# Designing a minibinder against integration host factor subunit beta

The target is integration host factor subunit beta from Cytophagales: MTEILRKIEKRQEAQTSNAATMVEVDKEVVGQVLEDFFNVVKDKMAEGNNIYIRRFGSFVNKKRASKKGRDISRGEIIPIPEHFIPSFKPSKEFVEKIKGSDKVRLINEN

The starting design is this minibinder: NAIDQDDPDATPEERAERRRGAEGNIEILVEAARRAAGPPLDEGGERTLARLRRELYVVLDSPDPNSSVHMMMLAINAVAEIKRAQ

Modelled complex:
Amino acid sequence: MTEILRKIEKRQEAQTSNAATMVEVDKEVVGQVLEDFFNVVKDKMAEGNNIYIRRFGSFVNKKRASKKGRDISRGEIIPIPEHFIPSFKPSKEFVEKIKGSDKVRLINEN
Amino acid sequence: NAIDQDDPDATPEERAERRRGAEGNIEILVEAARRAAGPPLDEGGERTLARLRRELYVVLDSPDPNSSVHMMMLAINAVAEIKRAQ
Repeated sequence: MTEILRKIEKRQEAQTSNAATMVEVDKEVVGQVLEDFFNVVKDKMAEGNNIYIRRFGSFVNKKRASKKGRDISRGEIIPIPEHFIPSFKPSKEFVEKIKGSDKVRLINEN
Repeated sequence: NAIDQDDPDATPEERAERRRGAEGNIEILVEAARRAAGPPLDEGGERTLARLRRELYVVLDSPDPNSSVHMMMLAINAVAEIKRAQ
């Protein structure tokens, strides 16, 4: 929390070219907005909305195809209906950042 | 617009989808600010949220590559303003 607050204050300073007064940012307010942001994302996705955050990625509902499963208690084939799961689709910049990461490569070397 | 410049190779459908998703993000920020401010809001609090929404749409069209952080800062500042007035 304190590191996030520090970054917000530094960003405010950089973006306010002639500001003589910074808005004091209460840590509890920052935490409340952040917590509510994530909860609202879930609620809005449940309503069928996709969310796009520039240079980070999209939160989308991804369709899972129907398939057949087995009812072991009855020995029958039953359908498993199609449904949706929440999914993250990274932005191009994010994908490229990971592709170029030596740290990610080194950690995952055989 | 600024979203289109982030990926000039995007198809028209991808651009439209990203625009809709970015507008969705704005509505999420307004609702998150409403919850954090502590509804029910008085008329002043509702005016502050209406101003926040307008400011977020301005930032959405901005060429600033850090617009997502700016949008979060606007939401936080709106909540702080509402709480000071109450």

All structures and effects described here come from computer prediction, and none has been measured in a laboratory.

## The binder's second and fourth helices

The first mutant, I28F, is predicted to diminish binding sharply. I28, in the binder's second helix, nestles among the target's F37, V40, V41, K44 and I51. Phenylalanine keeps most of these neighbours and reaches N49, but loses F37. A large, flat ring probably fits this mostly hydrophobic patch less well than a compact, branched side chain.

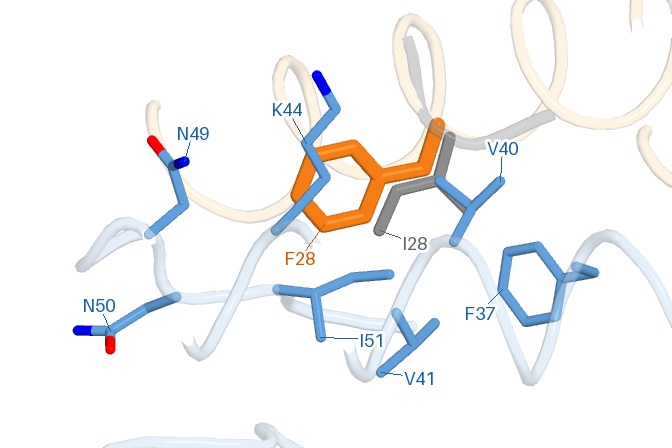
I28F beside the target's F37, V40 and I51, with the old side chain gray, the new one orange and target residues blue. Here and below, any dashes link polar atoms that lie close in one sampled model; a bond that most other predictions lack is treated as absent in the text.

With M72I, in the fourth helix, the modelled interaction gets weaker. Methionine lies against the target's L34 and F37, whereas isoleucine keeps no lasting contact. Both are hydrophobic, so the difference is probably reach. The starting design remains the best design so far.

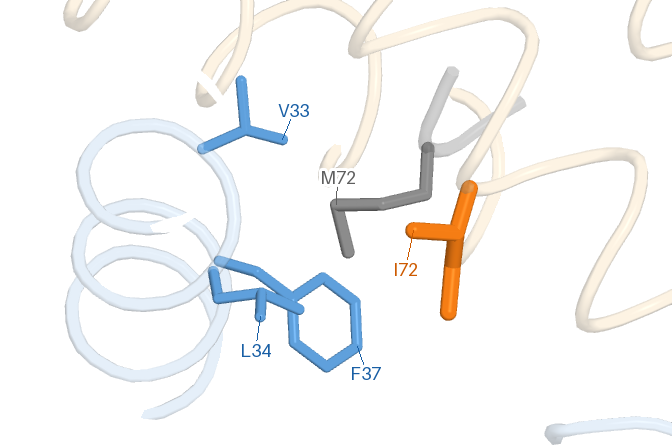
M72I with the target's V33, L34 and F37.

## The binder's ends and outlying positions

The mutant I3L/G38R comes out ahead in the prediction. Leucine, in the first helix, rests against the target's R54 as isoleucine did, and loop position 38 stays off the target. Elsewhere, the binder gains hydrogen bonds from A2's backbone to R54, from N66 to R11 and from K83 to Q32, while S67 loses its bond to R54. The new bonds may explain the gain, but neither replacement can be credited alone. Both are carried forward in the best design so far.

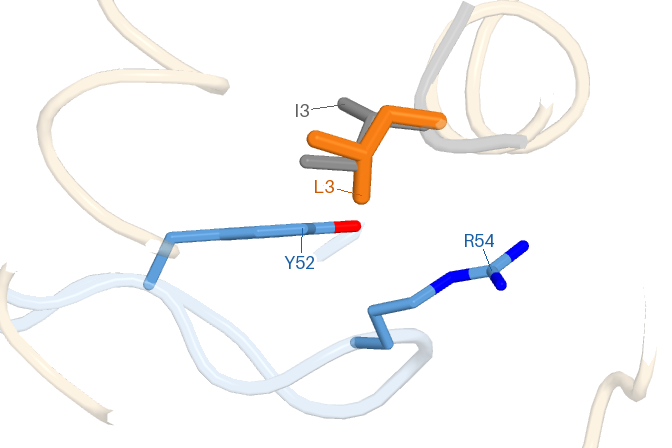
I3L with the target's Y52 and R54.

R20E/I76L is predicted to be very damaging. The binder's R20 only grazes the target's N50, while I76, in the fourth helix, sits against the target's V30 and V33. The mutant cannot be placed reliably on the target, so we cannot tell whether the charge reversal or the altered branching matters more.

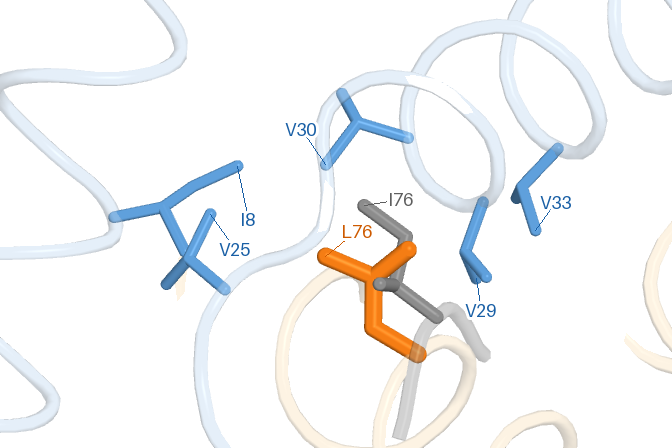
I76L near the target's V29, V30 and V33.

For D6F/A75F, the modelled interaction becomes much weaker. The binder's D6 hydrogen-bonds to the target's Y52 and forms a salt bridge with R54, and phenylalanine can do neither. The binder's A75 just brushes the target's V33, so a ring there might cause crowding. These remain guesses, because the mutant's placement is uncertain.

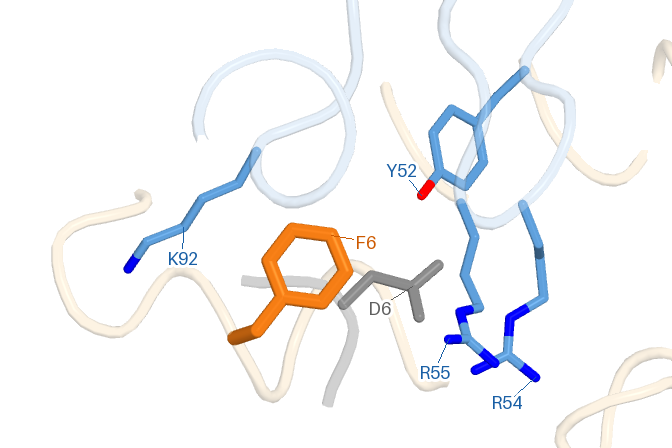
D6F, laid onto the earlier design's pose, with the target's Y52, R54, R55 and K92.

Q5D/Q86N scores far below the best design so far in the prediction. Neither position, one in the first helix and one at the chain's end, holds the target before or after. Yet the binder's L3 and D6 lose their contacts with the target's R54, and D7 loses its salt bridge to K92, although new polar contacts form elsewhere. The effect appears indirect, perhaps through a shift of the first helix.

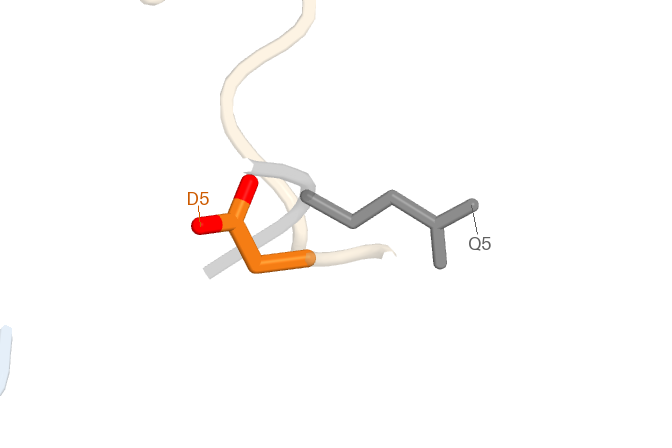
Q5D, with no target residue close enough to be drawn.

## Around the target's I51, Y52 and K92

The mutant A22P/I28V falls well behind in the prediction. Valine at 28 keeps the target's F37, V40 and I51 but no longer reaches V41 or K44. Proline removes the binder's faint contact between A22 and the target's Y52, and may distort the second helix, since it lacks a backbone amide hydrogen. Either replacement could be responsible.

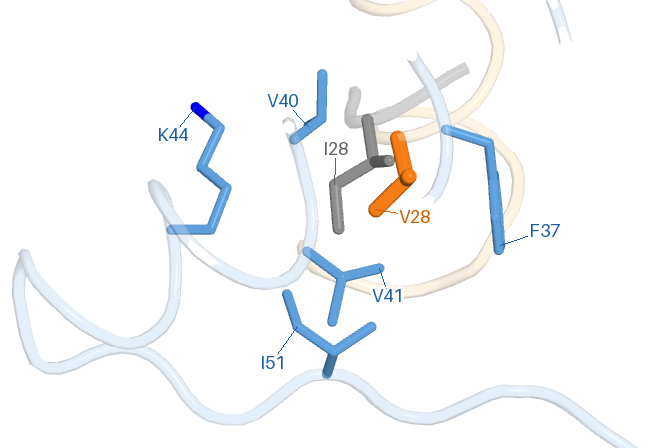
I28V among the target's F37, V40, V41, K44 and I51.

R18H/D64E is predicted to diminish binding greatly. In the second helix, R18 lies against the target's Y52, a contact the shorter histidine loses. Glutamate at loop position 64 trades a marginal contact with the target's R54 for a salt bridge with R11. Meanwhile the binder's A2 and L3 let go of R54, and D6 loses its bond to Y52. A new salt bridge evidently does not guarantee a better prediction.

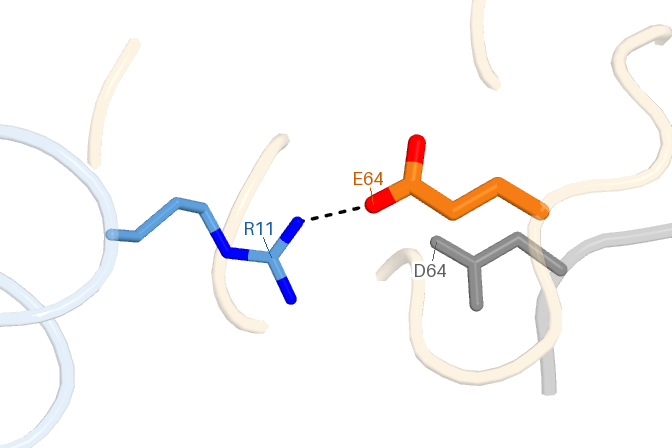
D64E with the target's R11.

With G21P/S67A, the modelled interaction weakens severely. The binder's G21 makes a backbone-to-backbone hydrogen bond with Y52, on a strand of the target. Proline still touches Y52 but loses that bond, as expected if glycine's amide is the donor. Alanine at 67 gives up a light contact with the target's R54. Proline is the likelier culprit on chemical grounds, though this pair cannot establish that.

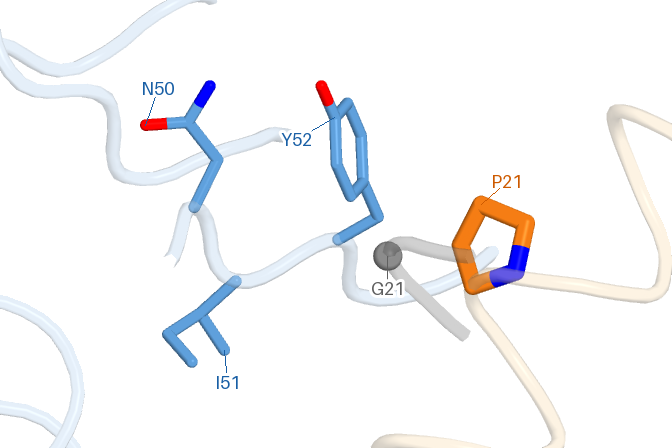
G21P beside the target's N50, I51 and Y52.

R18H on its own is predicted to be highly damaging. Histidine again fails to reach the target's Y52, and the binder's D6 loses its links to both Y52 and R54. This replacement is therefore sufficient for a large drop without D64E. Arginine's long side chain may help hold the surrounding polar contacts in place.

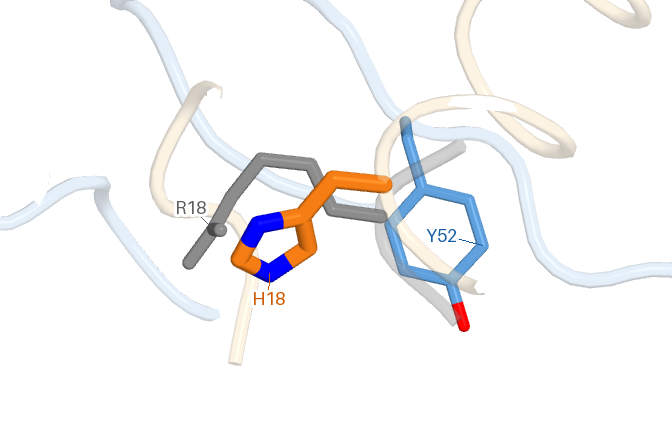
R18H with the target's Y52.

D7S/S68G comes out far behind in the prediction. D7, in the binder's first loop, forms a salt bridge with the target's K92 that neutral serine cannot maintain, and the neighbouring D9 loses its bridge too. Glycine at 68 drops slight contacts with the target's I53 and R54 and may loosen the fourth helix. Their separate contributions are unknown.

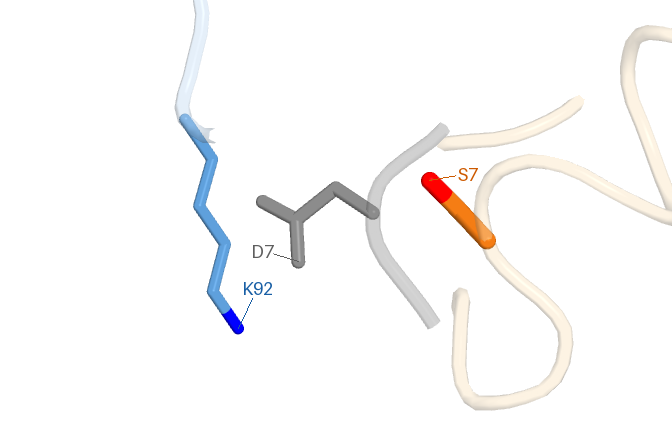
D7S with the target's K92.

## The hydrophobic face and its borders

Predicted binding diminishes steeply with I76V. The smaller valine still meets the target's V30 and V33 and even adds V29, so local contacts do not explain the result. Farther away, the binder's D9, G21 and N25 lose their contacts with the target's K92, Y52 and I51, respectively. Removing one carbon may change how the whole binder sits.

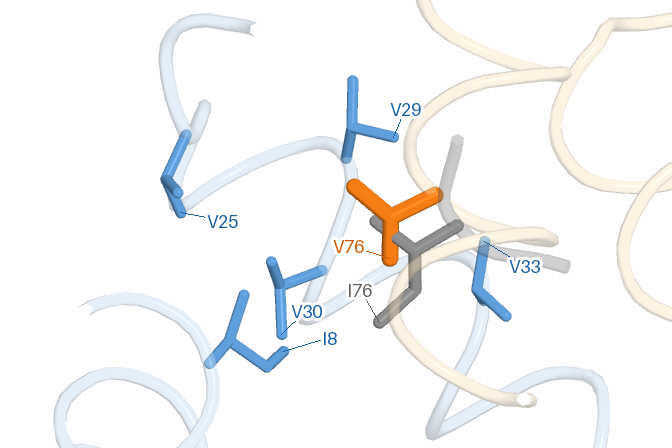
I76V near the target's V29, V30 and V33.

L3A/D64N scores far below the best design so far in the modelling. Alanine loses leucine's contact with the target's R54, and asparagine removes both a negative charge and a slight contact with that same arginine. The binder's D6 and G21 also lose their hydrogen bonds to the target's Y52. Either replacement might unsettle this region.

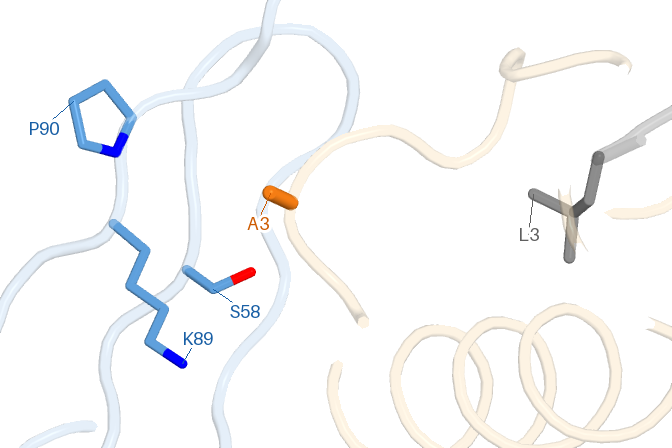
L3A, with the old binder laid onto the new pose, near the target's S58, K89 and P90.

I28M is predicted to be severely damaging. No dependable arrangement of the complex emerges to compare with isoleucine's fit around the target's F37, V41 and I51. Methionine is similar in size but unbranched and flexible. Together with the phenylalanine and valine mutants, this suggests that the site needs isoleucine's shape as well as its hydrophobicity.

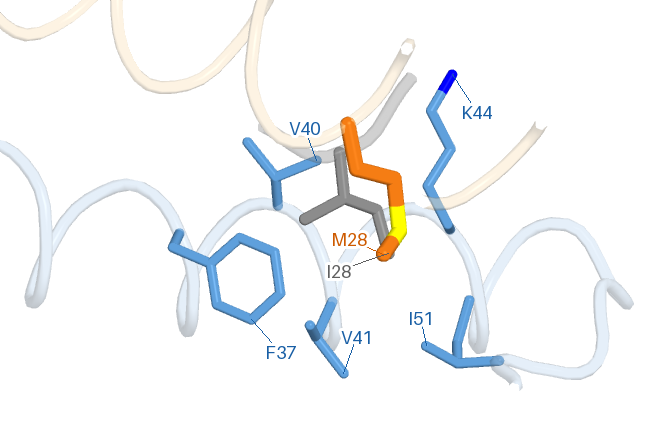
I28M with the target's F37, V40, V41, K44 and I51.

The modelled interaction gets far weaker with E31A/D64F. E31, in the second helix, leans on the target's V40, presumably through a carbon stem that alanine largely lacks. Phenylalanine replaces an acidic loop residue near the target's R54. The mutant's position on the target is too uncertain to assign blame.

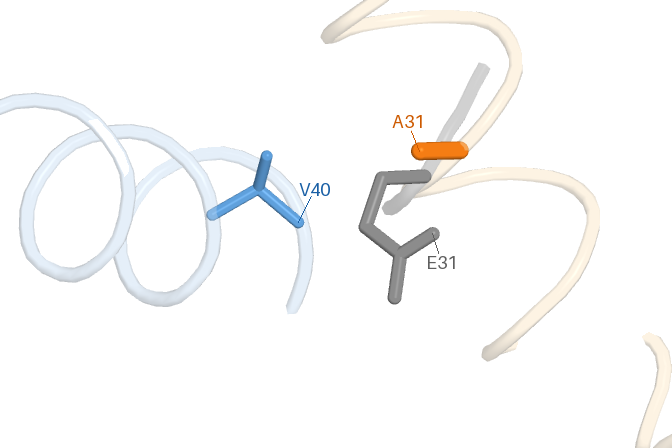
E31A with the target's V40.

A22M is predicted to diminish binding markedly. Alanine only skims the target's Y52, whereas methionine extends to R54. As it does, the binder loses L3's contact with R54, D6's bond to Y52 and D9's salt bridge to K92. The longer side chain may displace the first helix, costing more than it adds.

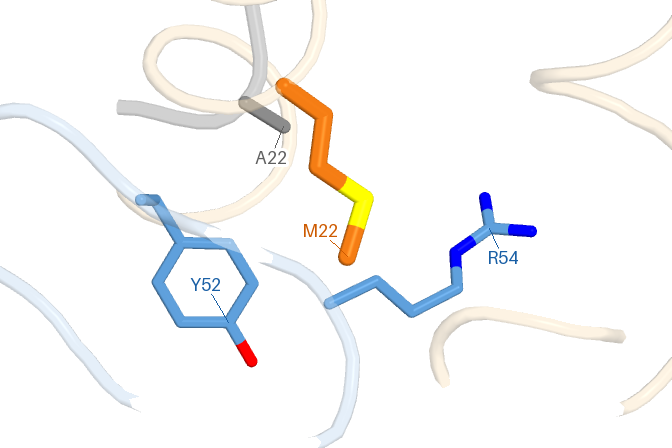
A22M with the target's Y52 and R54.

## The rim of the interface

Y57R/S67A is predicted to be advantageous. Position 57, in the third helix, makes no lasting contact with either side chain, and alanine at 67 grazes the target's R54 as serine did. However, the binder's L60 now lies against R54 and bonds to it through the backbone, and L3 gains the target's Y52, while N66 and V69 leave R11. A small repositioning may explain the gain, though neither replacement is isolated. Both join the best design so far.

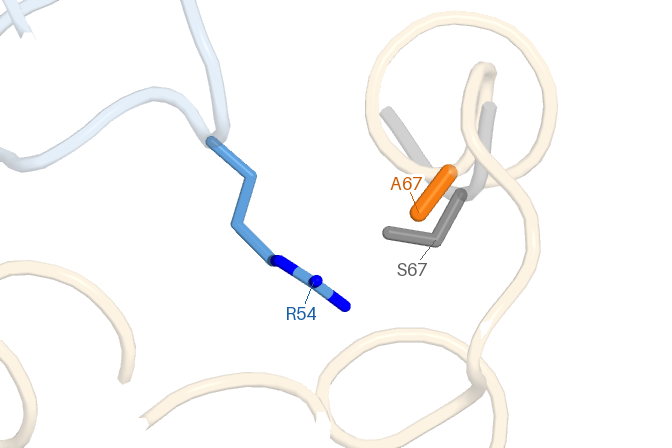
S67A with the target's R54.

H70D, in the fourth helix, is predicted to be tolerated, with essentially no change. Histidine touches the target's R11 and hydrogen-bonds to Q15. Aspartate does neither, and the binder's D64 also loses a salt bridge with R11. These contacts seem to contribute little, and the design keeps H70.

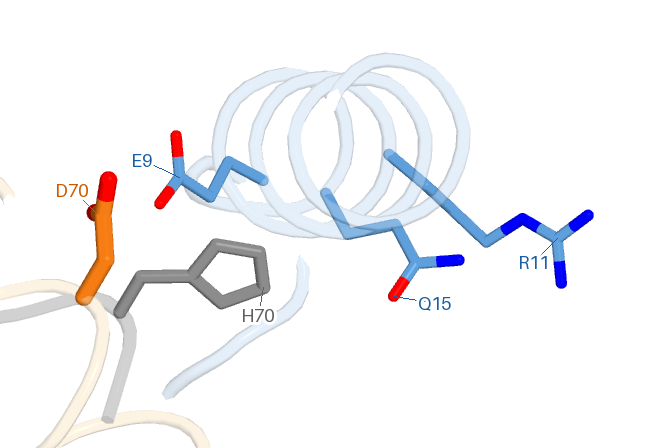
H70D with the target's E9, R11 and Q15.

G24M is predicted to boost binding. Glycine, in the second helix, hardly meets the target's N50 and I51, while methionine reaches K44 and N49. It probably covers unused surface next to the binder's I28, including the lysine's hydrocarbon stem, and may also steady the helix. This replacement is kept.

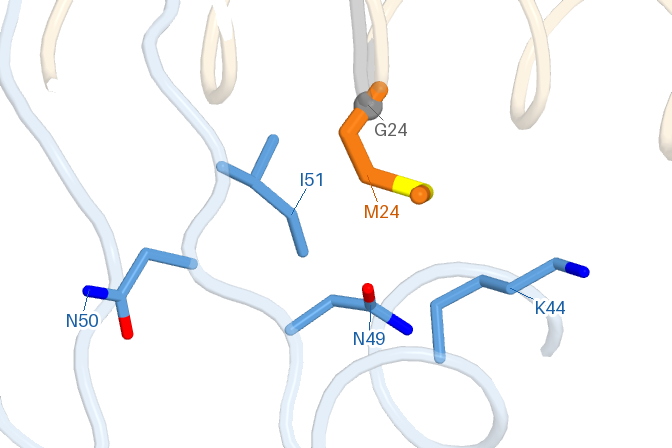
G24M with the target's K44, N49, N50 and I51.

## The whole interface

The best design overall carries I3L/G24M/G38R/Y57R/S67A and comes out far ahead of the start in the prediction, with a confidently modelled interface.

Its sequence is: NALDQDDPDATPEERAERRRGAEMNIEILVEAARRAARPPLDEGGERTLARLRRELRVVLDSPDPNASVHMMMLAINAVAEIKRAQ

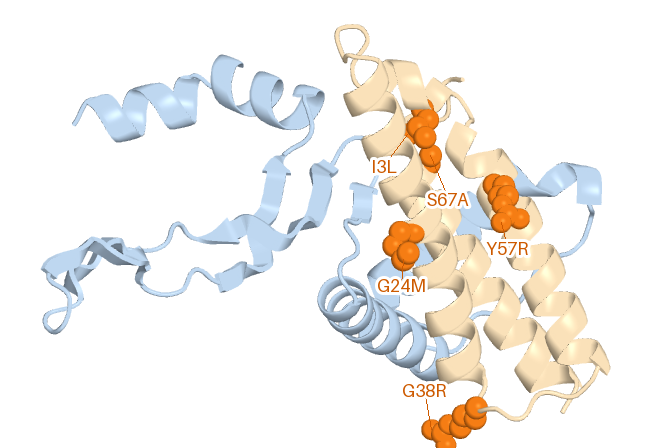
The final complex, with the target pale blue, the binder pale orange and side chains that differ from the start as orange spheres.

The predictions favor a closely fitted hydrophobic centre. The binder needs isoleucine at 28 for the patch around the target's F37, V41 and I51, methionine's reach at 72 for L34 and F37, and isoleucine at 76 for V30 and V33. A long side chain such as methionine at 24 extends this surface toward the target's K44 and N49.

Around the target's Y52 and R54, the favored designs keep a branched hydrophobic residue at 3, aspartate at 6, arginine at 18, glycine at 21 and a small residue at 22. The binder's acidic D7 and D9 complement the target's K92. Support for positions 3, 6, 7 and 21 comes from paired replacements and is less certain, while position 70 appears more forgiving.

The predictions argue against reshaping the central hydrophobic side chains, adding bulk at 22 and, more tentatively, placing proline in the second helix. Above all, they disfavor gaining a contact at the expense of the network around the target's Y52, R54 and K92.